User: The target is a DUF5085 family protein from Eubacteriales, and the binder is an 84-residue minibinder.
Target sequence: MINYMKKNNVEYFNLVRYRNWIRQEKLSTLYDELNRVINGNNAKKCGPLISCTHFLRKNGEAIELDFEIMVPIDKDIPLTLEFCMCDKFYIEKVLDIHVVTSKFSFEKEMTEINQYIRENNILPKTATYSFLEKDDNEMIDTHIIFGI
Starting binder, our first reference: EEEEYFPKSDIGFYRKLEKKGNEKLKEYLKKYNQLSLAVTAYLFLTRTADPDSEEDQKLYKRTEERFLEIAEAFKKFIEKLKKQ

This is the structural model for those sequences.
Amino acid sequence: MINYMKKNNVEYFNLVRYRNWIRQEKLSTLYDELNRVINGNNAKKCGPLISCTHFLRKNGEAIELDFEIMVPIDKDIPLTLEFCMCDKFYIEKVLDIHVVTSKFSFEKEMTEINQYIRENNILPKTATYSFLEKDDNEMIDTHIIFGI
Amino acid sequence: EEEEYFPKSDIGFYRKLEKKGNEKLKEYLKKYNQLSLAVTAYLFLTRTADPDSEEDQKLYKRTEERFLEIAEAFKKFIEKLKKQ
């Protein structure tokens, strides 16, 4: 299921944030580390996991991503080597594409989204963000969001 | 911090595209958006593919191959833009 919605803005506050070049195979470790830092400081997530791949490159055989993740939390955590606090995440005037699907259909639905953007002459003005609301072994509930 | 929603390391690249005209910037953002959607599908499987499921691993590898093809096409597109 894909639902397209224009919104005046997207806004979240008090986020723990990572952004760095990272090898693709290290992403699951990064998610685990983020969870450990949040839980280890007795903080709780109070919004979606926000992610963005800003760039990619090959370094020999390795694929590296300029990767950003953020999650709103209910209190500050100490600065670490990899994680810092970010006061605000904000994009004015967005297309919000709500996707509820299975992992087996997800690539097909991304293809449909690409076609929708092209056919409607939608011009992205920002990087494209993925907001994970919920997933399980069978179903994904996510938003694809970018400025227009 | 709001400034970091755009890749600051590539501000010079955006300025070069703007000098070539708004149509080049529009073309870049459209191609980047397509790449971002492919990355989104790939990264989702990185998190959700069961390492013990042969079916999940086949899906993951096929999605990775398509992602790499799109990434290579995007790299060639950028090289072409720099030569214009």
């Amino acid at each position: 299921m894909i639902n397209y919605m224009k919104k005046n803005n997207v806004e979240y506050f008090n986020l723990v944030r990572y952004r760095n070049w990272i090898r693709q195979e290290k992403l699951s470790t990064l998610y685990d580390e983020l969870n450990r830092v949040i839980n280890g400081n007795n903080a709780k997530k109070c919004g979606p996991l926000i992610s963005c791949t800003h760039f990619l490159r090959k370094n020999g055989e390795a694929i590296e991503l300029d990767f950003e993740i953020m999650v709103p939390i209910d209190k500050d955590i100490p600065l670490t080597l990899e994680f810092c606090m970010c006061d605000k995440f904000y994009i004015e005037k967005v297309l919000d594409i709500h996707v509820v699907t299975s992992k087996f259909s997800f690539e097909k639905e991304m293809t449909e989204i690409n076609q929708y953007i092209r056919e409607n002459n939608i011009l992205p003005k920002t990087a494209t963000y993925s907001f994970l609301e919920k997933d399980d072994n069978e179903m994904i509930d996510t938003h694809i969001i970018f400025g227009i | 911090e709001e400034e970091e929603y755009f890749p600051k390391s590539d501000i010079g690249f955006y300025r070069k595209l703007e000098k070539k005209g708004n149509e080049k910037l529009k073309e870049y953002l459209k191609k980047y958006n397509q790449l971002s959607l492919a990355v989104t599908a790939y990264l989702f499987l990185t998190r959700t593919a069961d390492p013990d499921s042969e079916e999940d691993q086949k899906l993951y590898k096929r999605t990775e191959e398509r992602f790499l093809e799109i990434a290579e096409a995007f790299k060639k597109f950028i090289e072409k833009l720099k030569k214009q």
The structures and binding outcomes discussed here are all computed predictions, not laboratory measurements. First variant: how does F6M/N33M/L37K look for binding?

Advisor: Poor; predicted binding deteriorates. In the reference, L37 on helix 2 packs on the target's M110, I113 and I144, while N33 packs on target P124 and hydrogen-bonds to T128. F6, in the N-terminal loop, has no steady contact. The variant's pose is too uncertain to read new contacts from. Placing a charged lysine against that greasy patch is a likely cost, though the three mutations aren't separated. The reference stays as it was.

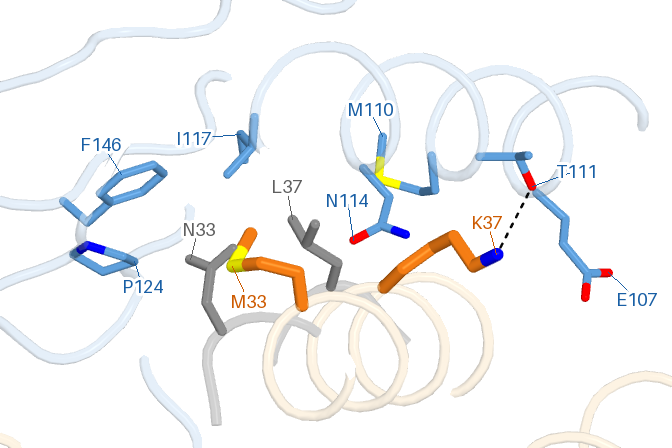
Close-up of L37K and N33M, with old side chains gray, new ones orange and target residues, including M110, N114 and P124, blue. Throughout, dashed lines are the polar contacts of just the one model drawn; the description keeps to bonds found in a majority of the models.

User: Is binding to the target enhanced by the D10K/A41N variant?

Advisor: Yes, enhanced, by prediction. D10 on helix 1 packs on target F55; K10 instead lies loosely near K125 and A127. On helix 2, N41 keeps A41's contact with target F106. The binder also shifts, bringing T48 onto the target's N137, F67 onto Q24 and F74 onto L56. Those added contacts may help, but neither mutation can be credited alone. Both enter the reference.

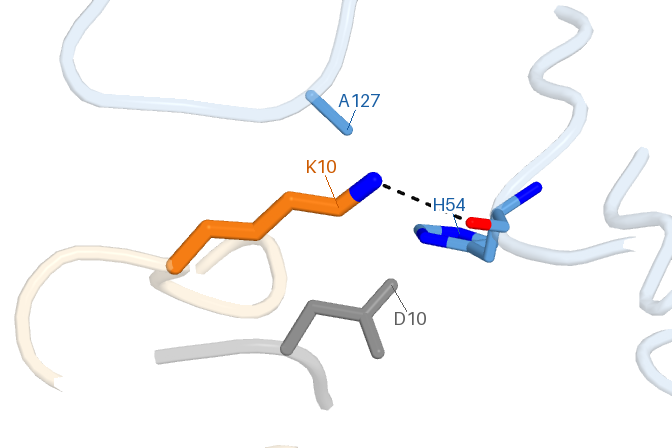
Close-up of D10K, with the old binder laid onto the new pose and target residues H54 and A127 shown.

User: In which direction does F6Y/L29V push binding?

Advisor: Upward, according to the predictions. F6 has no steady contact, whereas Y6 packs on target Y90, plausibly a favorable meeting of aromatic rings. On helix 2, V29 keeps L29's contact with target P124 but gives up L123. Nearby, E4 gains packing on the target's K88, while E3 comes close to D87, which has the same charge. The two mutations were made together, so their shares are unknown. Both are carried forward.

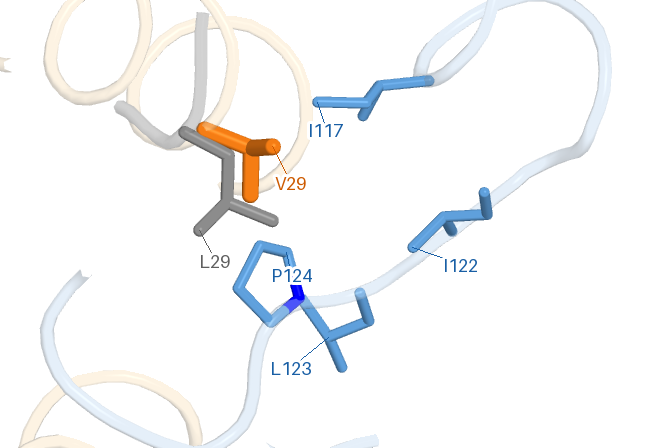
Close-up of L29V, with target residues I117, I122, L123 and P124 shown.

User: After N33H/R66N, does the binder bind the target more or less avidly?

Advisor: Less avidly, it seems from the model. H33 actually makes more of its site than N33, packing on the target's I117, P124, T128 and F146 and hydrogen-bonding to T128. On helix 3, however, R66 has a salt bridge with target E107, and N66 has only a hydrogen bond. Losing that charge pairing may outweigh the gain at 33. The reference is unchanged.

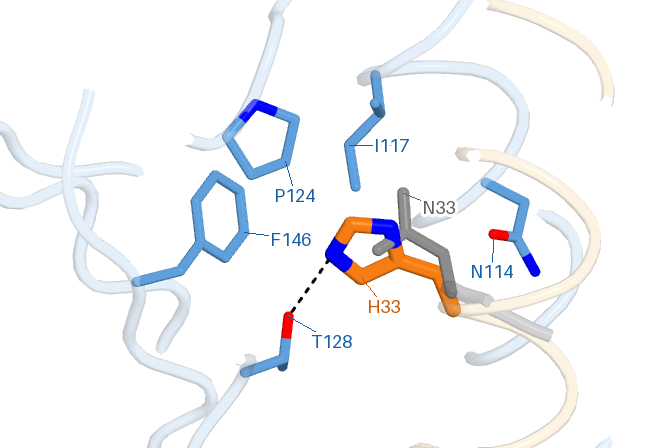
Close-up of N33H, with target residues including I117, P124, T128 and F146 shown.

User: How does T40L/L43W/A71F look for binding?

Advisor: Unremarkable, with predicted binding about the same. L40 trades T40's packing on target F106 and its hydrogen bond to S130 for contact with I144, while still touching S130. W43 packs on the target's L27, S51, F67 and I69 and hydrogen-bonds to S51, where L43 makes only light contact. F71, on helix 3, packs on L56, R57 and I63. The pose shifts too, so gains and losses may simply cancel. None of the three is kept.

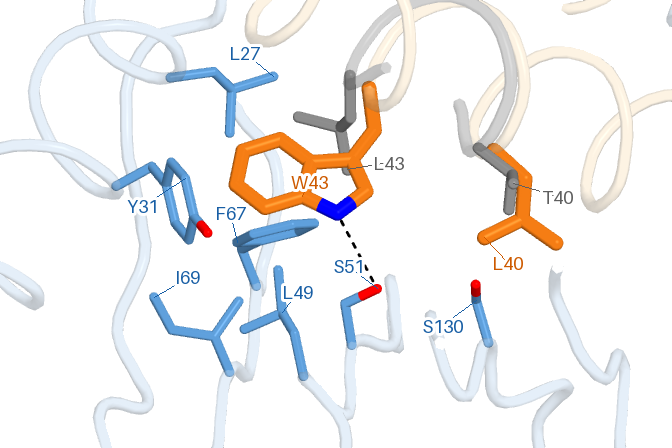
Close-up of L43W and T40L, with target residues including L27, S51, F67 and S130 shown.

User: Is binding to the target enhanced by the Y5N/Y6L variant?

Advisor: No, essentially unaltered in the prediction. Y5 looks busy in the reference: it packs on the target's R17, E68 and F89, and hydrogen-bonds to R19, E68 and Y129, with backbone pairing to K88 and Y90. N5 has no steady contact at all. L6 still packs on Y90. This loop's many contacts may therefore add little to predicted affinity. The reference keeps both tyrosines.

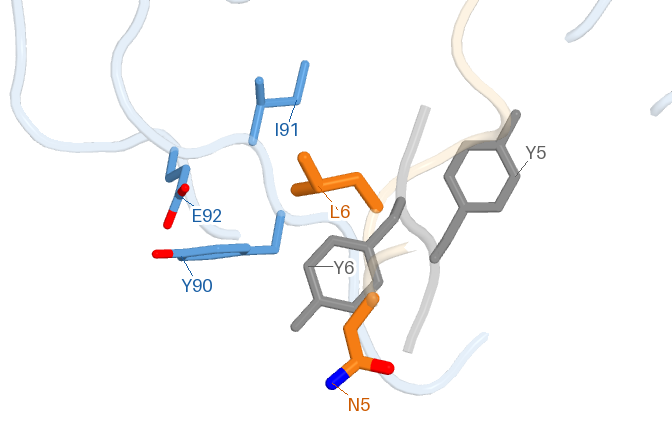
Close-up of Y5N and Y6L, with the old binder laid onto the new pose and target residues Y90, I91 and E92 shown.

User: In which direction does Y5F/D56N/F67M push binding?

Advisor: Sharply downward, as predicted. F5 relocates to the target's L56, R57 and K58. On helix 3, D56 forms a salt bridge with target K103, but N56 barely touches it. M67 swaps F67's packing on Q24 and L65 for L56. Removing the negative charge opposite K103 is a plausible cost, but the pose moves and the three mutations are not isolated. None is adopted.

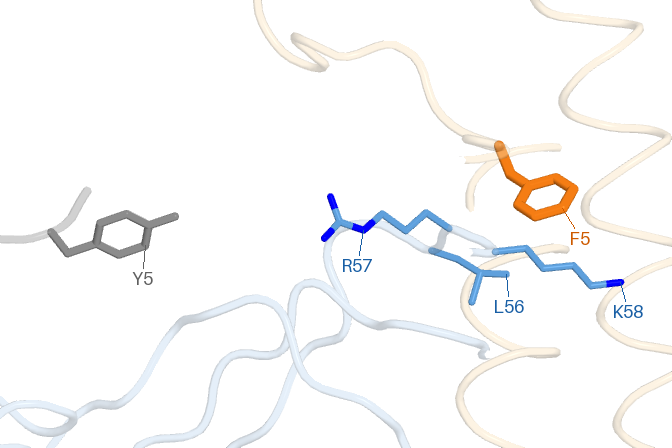
Close-up of Y5F, with the old binder laid onto the new pose and target residues L56, R57 and K58 shown.

User: After P7K/K75I, does the binder bind the target more or less avidly?

Advisor: Apparently neither; predicted binding looks unchanged. P7, in the loop, packs on the target's I91, T126 and Y129, and K7 loses all three. On helix 3, K75 sits against target K58 despite their like charges; I75 packs on L56 instead. Relief of that repulsion may offset the loss at 7, though the pairing hides each effect. The reference stands.

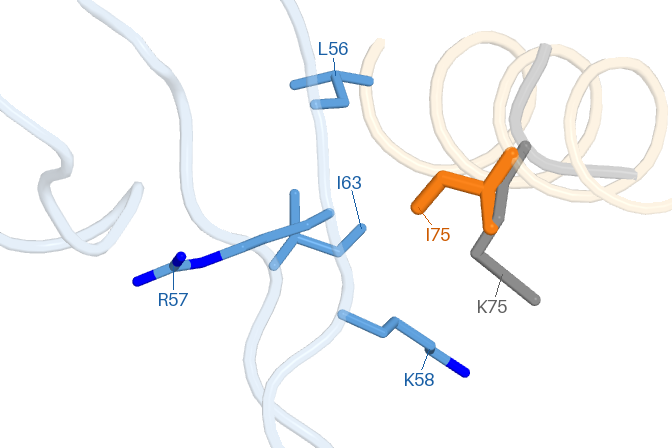
Close-up of K75I, with target residues L56, R57, K58 and I63 shown.

User: How does S36L/L43F/T46Y look for binding, with all three on helix 2?

Advisor: Very poor; predicted binding deteriorates greatly. Yet L36 still packs on target T128, as S36 does, and Y46 still packs on S28, as T46 does. F43 moves from the target's L27, S51 and F67 to Y31 and L49. These contacts don't account for so large a drop. Crowding from the bigger side chains at 36 and 46 is one possibility. All three are dropped.

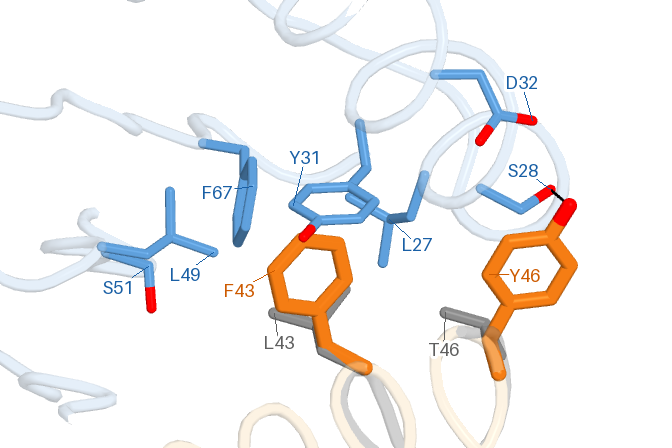
Close-up of L43F and T46Y, with target residues including L27, S28, Y31 and L49 shown.

User: Is binding to the target enhanced by the F44Y/E55A variant?

Advisor: No, the prediction is essentially unaltered. Y44 keeps F44's packing on target K103 and I140, adds D136, and hydrogen-bonds to the backbone of D136 and N137. On helix 3, A55 still packs on target F104, as E55 does. Elsewhere, L45 loses its contact with K103, which may offset the new polar contacts. Neither mutation is kept.

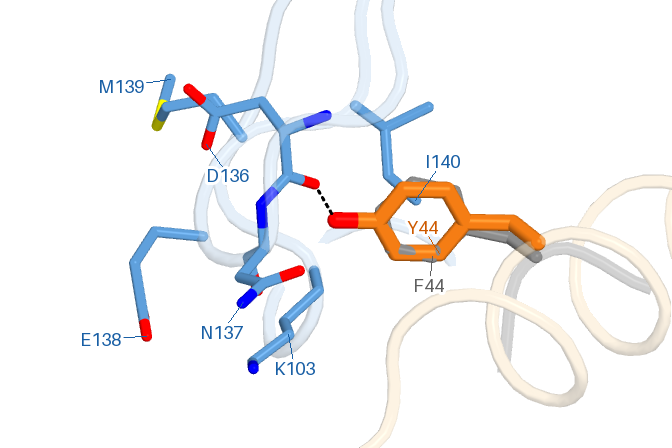
Close-up of F44Y, with target residues including K103, D136, N137 and I140 shown.

User: In which direction does L43M/D56E push binding?

Advisor: Nowhere; it stays put in the prediction. M43 packs on the target's L27 and F67, much where L43 sits. E56 retains the salt bridge with target K103, as expected when one acid replaces another. Both swaps preserve the chemistry of their sites, which fits the flat result. The reference keeps L43 and D56.

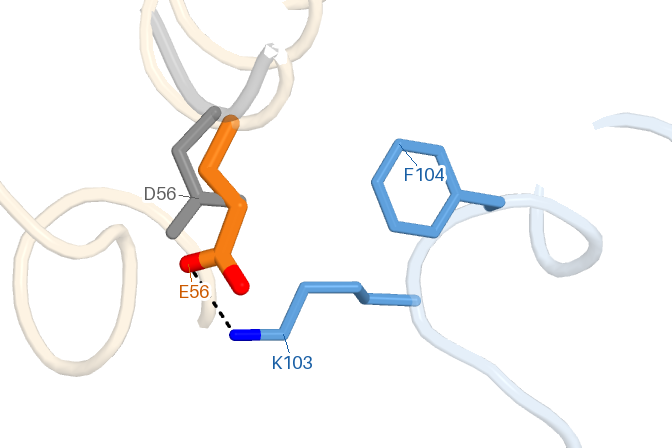
Close-up of D56E, with target residues K103 and F104 shown.

User: After P7D/Y32H, does the binder bind the target more or less avidly?

Advisor: Far less avidly, the model suggests. D7 loses P7's packing on the target's I91, T126 and Y129, but K7 lost the same contacts without a predicted penalty. H32 keeps every listed contact of Y32: packing on A127 and T128, and hydrogen bonds to the backbone of T53 and T128. The contacts therefore leave the drop unexplained. Both mutations are rejected.

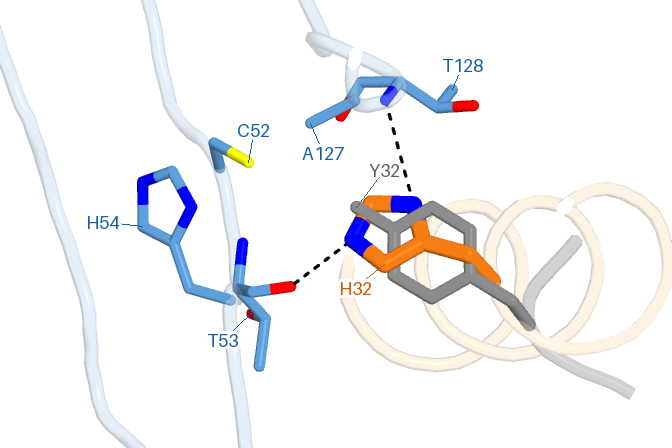
Close-up of Y32H, with target residues C52, T53, H54, A127 and T128 shown.

User: How does R47M/I70D look for binding?

Advisor: Unremarkable, with binding predicted to be unchanged. On helix 2, R47 packs on target Y31; M47 does too, and adds L49 and L132. On helix 3, I70 has no steady contact and D70 only grazes M110. A flexible, greasy methionine seems able to stand in for arginine here. The reference is retained.

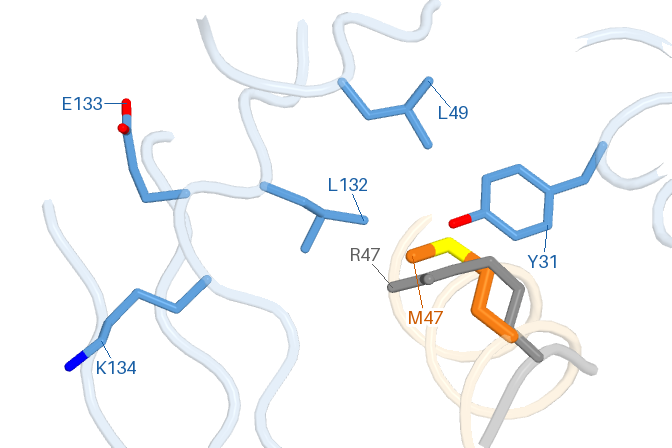
Close-up of R47M, with target residues including Y31, L49 and L132 shown.

User: Is binding to the target enhanced by the Y32L/F74M variant?

Advisor: No, it is greatly diminished in the prediction. L32 barely touches the target's T53 and H54, losing Y32's packing on A127 and T128 and its hydrogen bonds to the backbone of T53 and T128. Leucine's side chain cannot hydrogen-bond, a likely part of the cost. M74, on helix 3, still packs on target L56, as F74 does. Neither change is carried forward.

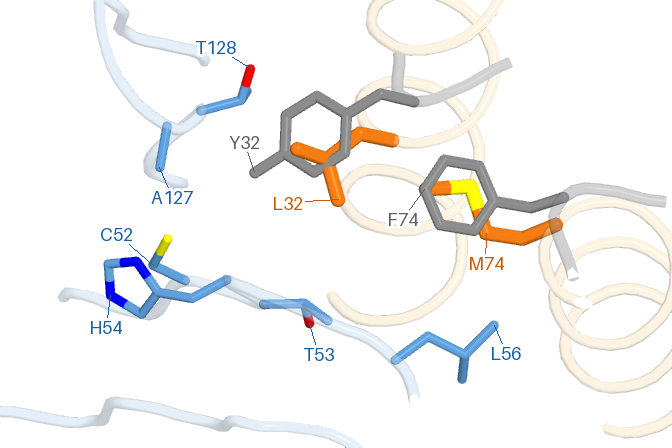
Close-up of Y32L and F74M, with target residues including T53, L56, A127 and T128 shown.

User: In which direction does N33M/L59Q push binding?

Advisor: Nowhere, by prediction. N33 touches its neighbors only lightly in this reference, while M33 packs on the target's N114, I117, T128 and F146. On helix 3, Q59 keeps L59's contact with target F104 but loses K103. Extra greasy contact at 33 may be balanced by the more polar residue at 59. The reference remains in place.

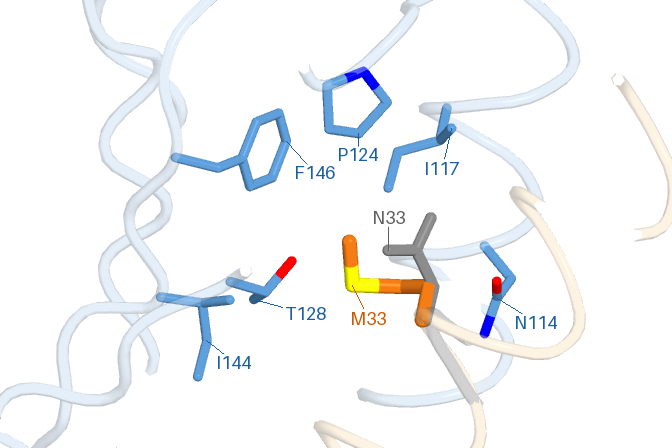
Close-up of N33M, with target residues including N114, I117, T128 and F146 shown.

User: After K30Y/T40I/F44M, does the binder bind the target more or less avidly?

Advisor: More avidly, it seems from the prediction. K30 barely touches target N114; Y30 packs on N114 and R118, and its backbone hydrogen-bonds to N114. I40 keeps T40's packing on F106 and S130 but loses the hydrogen bond to S130. M44 holds K103 and I140 and adds F106. More nonpolar contact around F106 may contribute, but credit can't be divided among the three. All enter the reference.

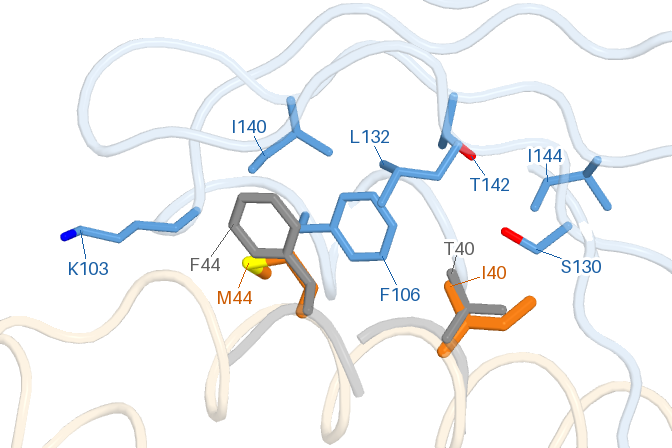
Close-up of F44M and T40I, with target residues including K103, F106, S130 and I140 shown.

User: How does E3G/L43I look for binding?

Advisor: Unremarkable, with predicted binding unchanged. E3 has no steady contact in this reference, and G3 only brushes the target's L56, R57 and K58. I43 packs on L27 and F67, just as L43 does, so one greasy residue replaces another of equal size. Neither is adopted.

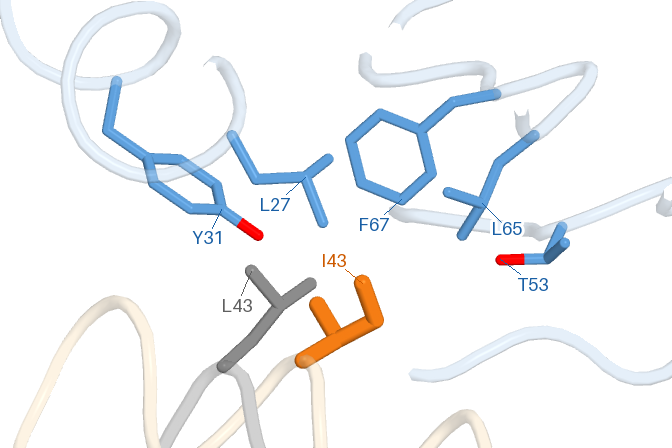
Close-up of L43I, with target residues including L27, L65 and F67 shown.

User: Which design is best overall?

Advisor: The reference carrying F6Y, D10K, L29V, K30Y, T40I, A41N and F44M. It is predicted to bind far better than the starting design, with a confident modelled interface.
Best design: EEEEYYPKSKIGFYRKLEKKGNEKLKEYVYKYNQLSLAVINYLMLTRTADPDSEEDQKLYKRTEERFLEIAEAFKKFIEKLKKQ

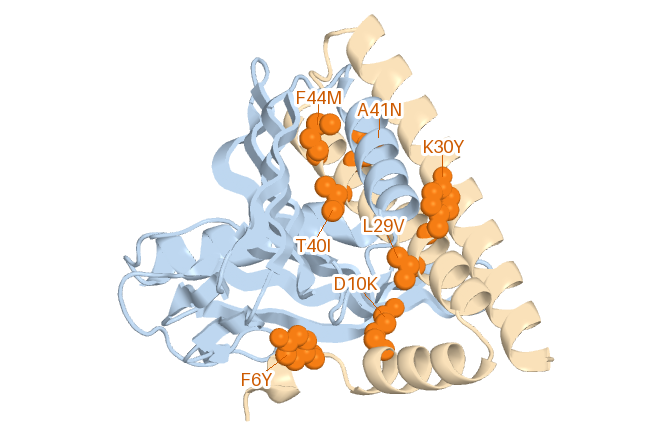
The whole final complex, with the target pale blue, the binder pale orange and side chains that differ from the start as orange spheres.

User: So what does this target want from a binder?

Advisor: The predictions favor helix 2 as the core of the interface, with helix 3 supporting it. Position 32 is the clearest: keep tyrosine, which packs on the target's A127 and T128 and hydrogen-bonds to the backbone of T53 and T128. Both variants that replace it are predicted to be far worse, though each carries a second mutation.

Greasy side chains suit 37, 40 and 44, facing the target's M110, F106, I140 and I144. Avoid a charge at 37, with the caution that L37K was tested only alongside two other changes. Position 43 also wants a nonpolar residue: tryptophan, methionine and isoleucine are all tolerated in their combinations, and phenylalanine appears only in a failing trio. Y30 suits N114 and R118, and V29 suits P124.

On helix 3, keep an acid at 56 to pair with target K103: glutamate is tolerated, while asparagine appears in a much weaker variant. R66N likewise coincides with a loss, so replacing that arginine is risky. Be wary of bulk at 36 and 46, whose separate effects are unknown.

Position 33 looks adaptable, and the N-terminal loop deserves less trust as a guide: Y5 can lose its many contacts with little predicted effect. Contact lists alone do not settle predicted affinity; Y32H keeps its contacts in a variant that still falls far behind.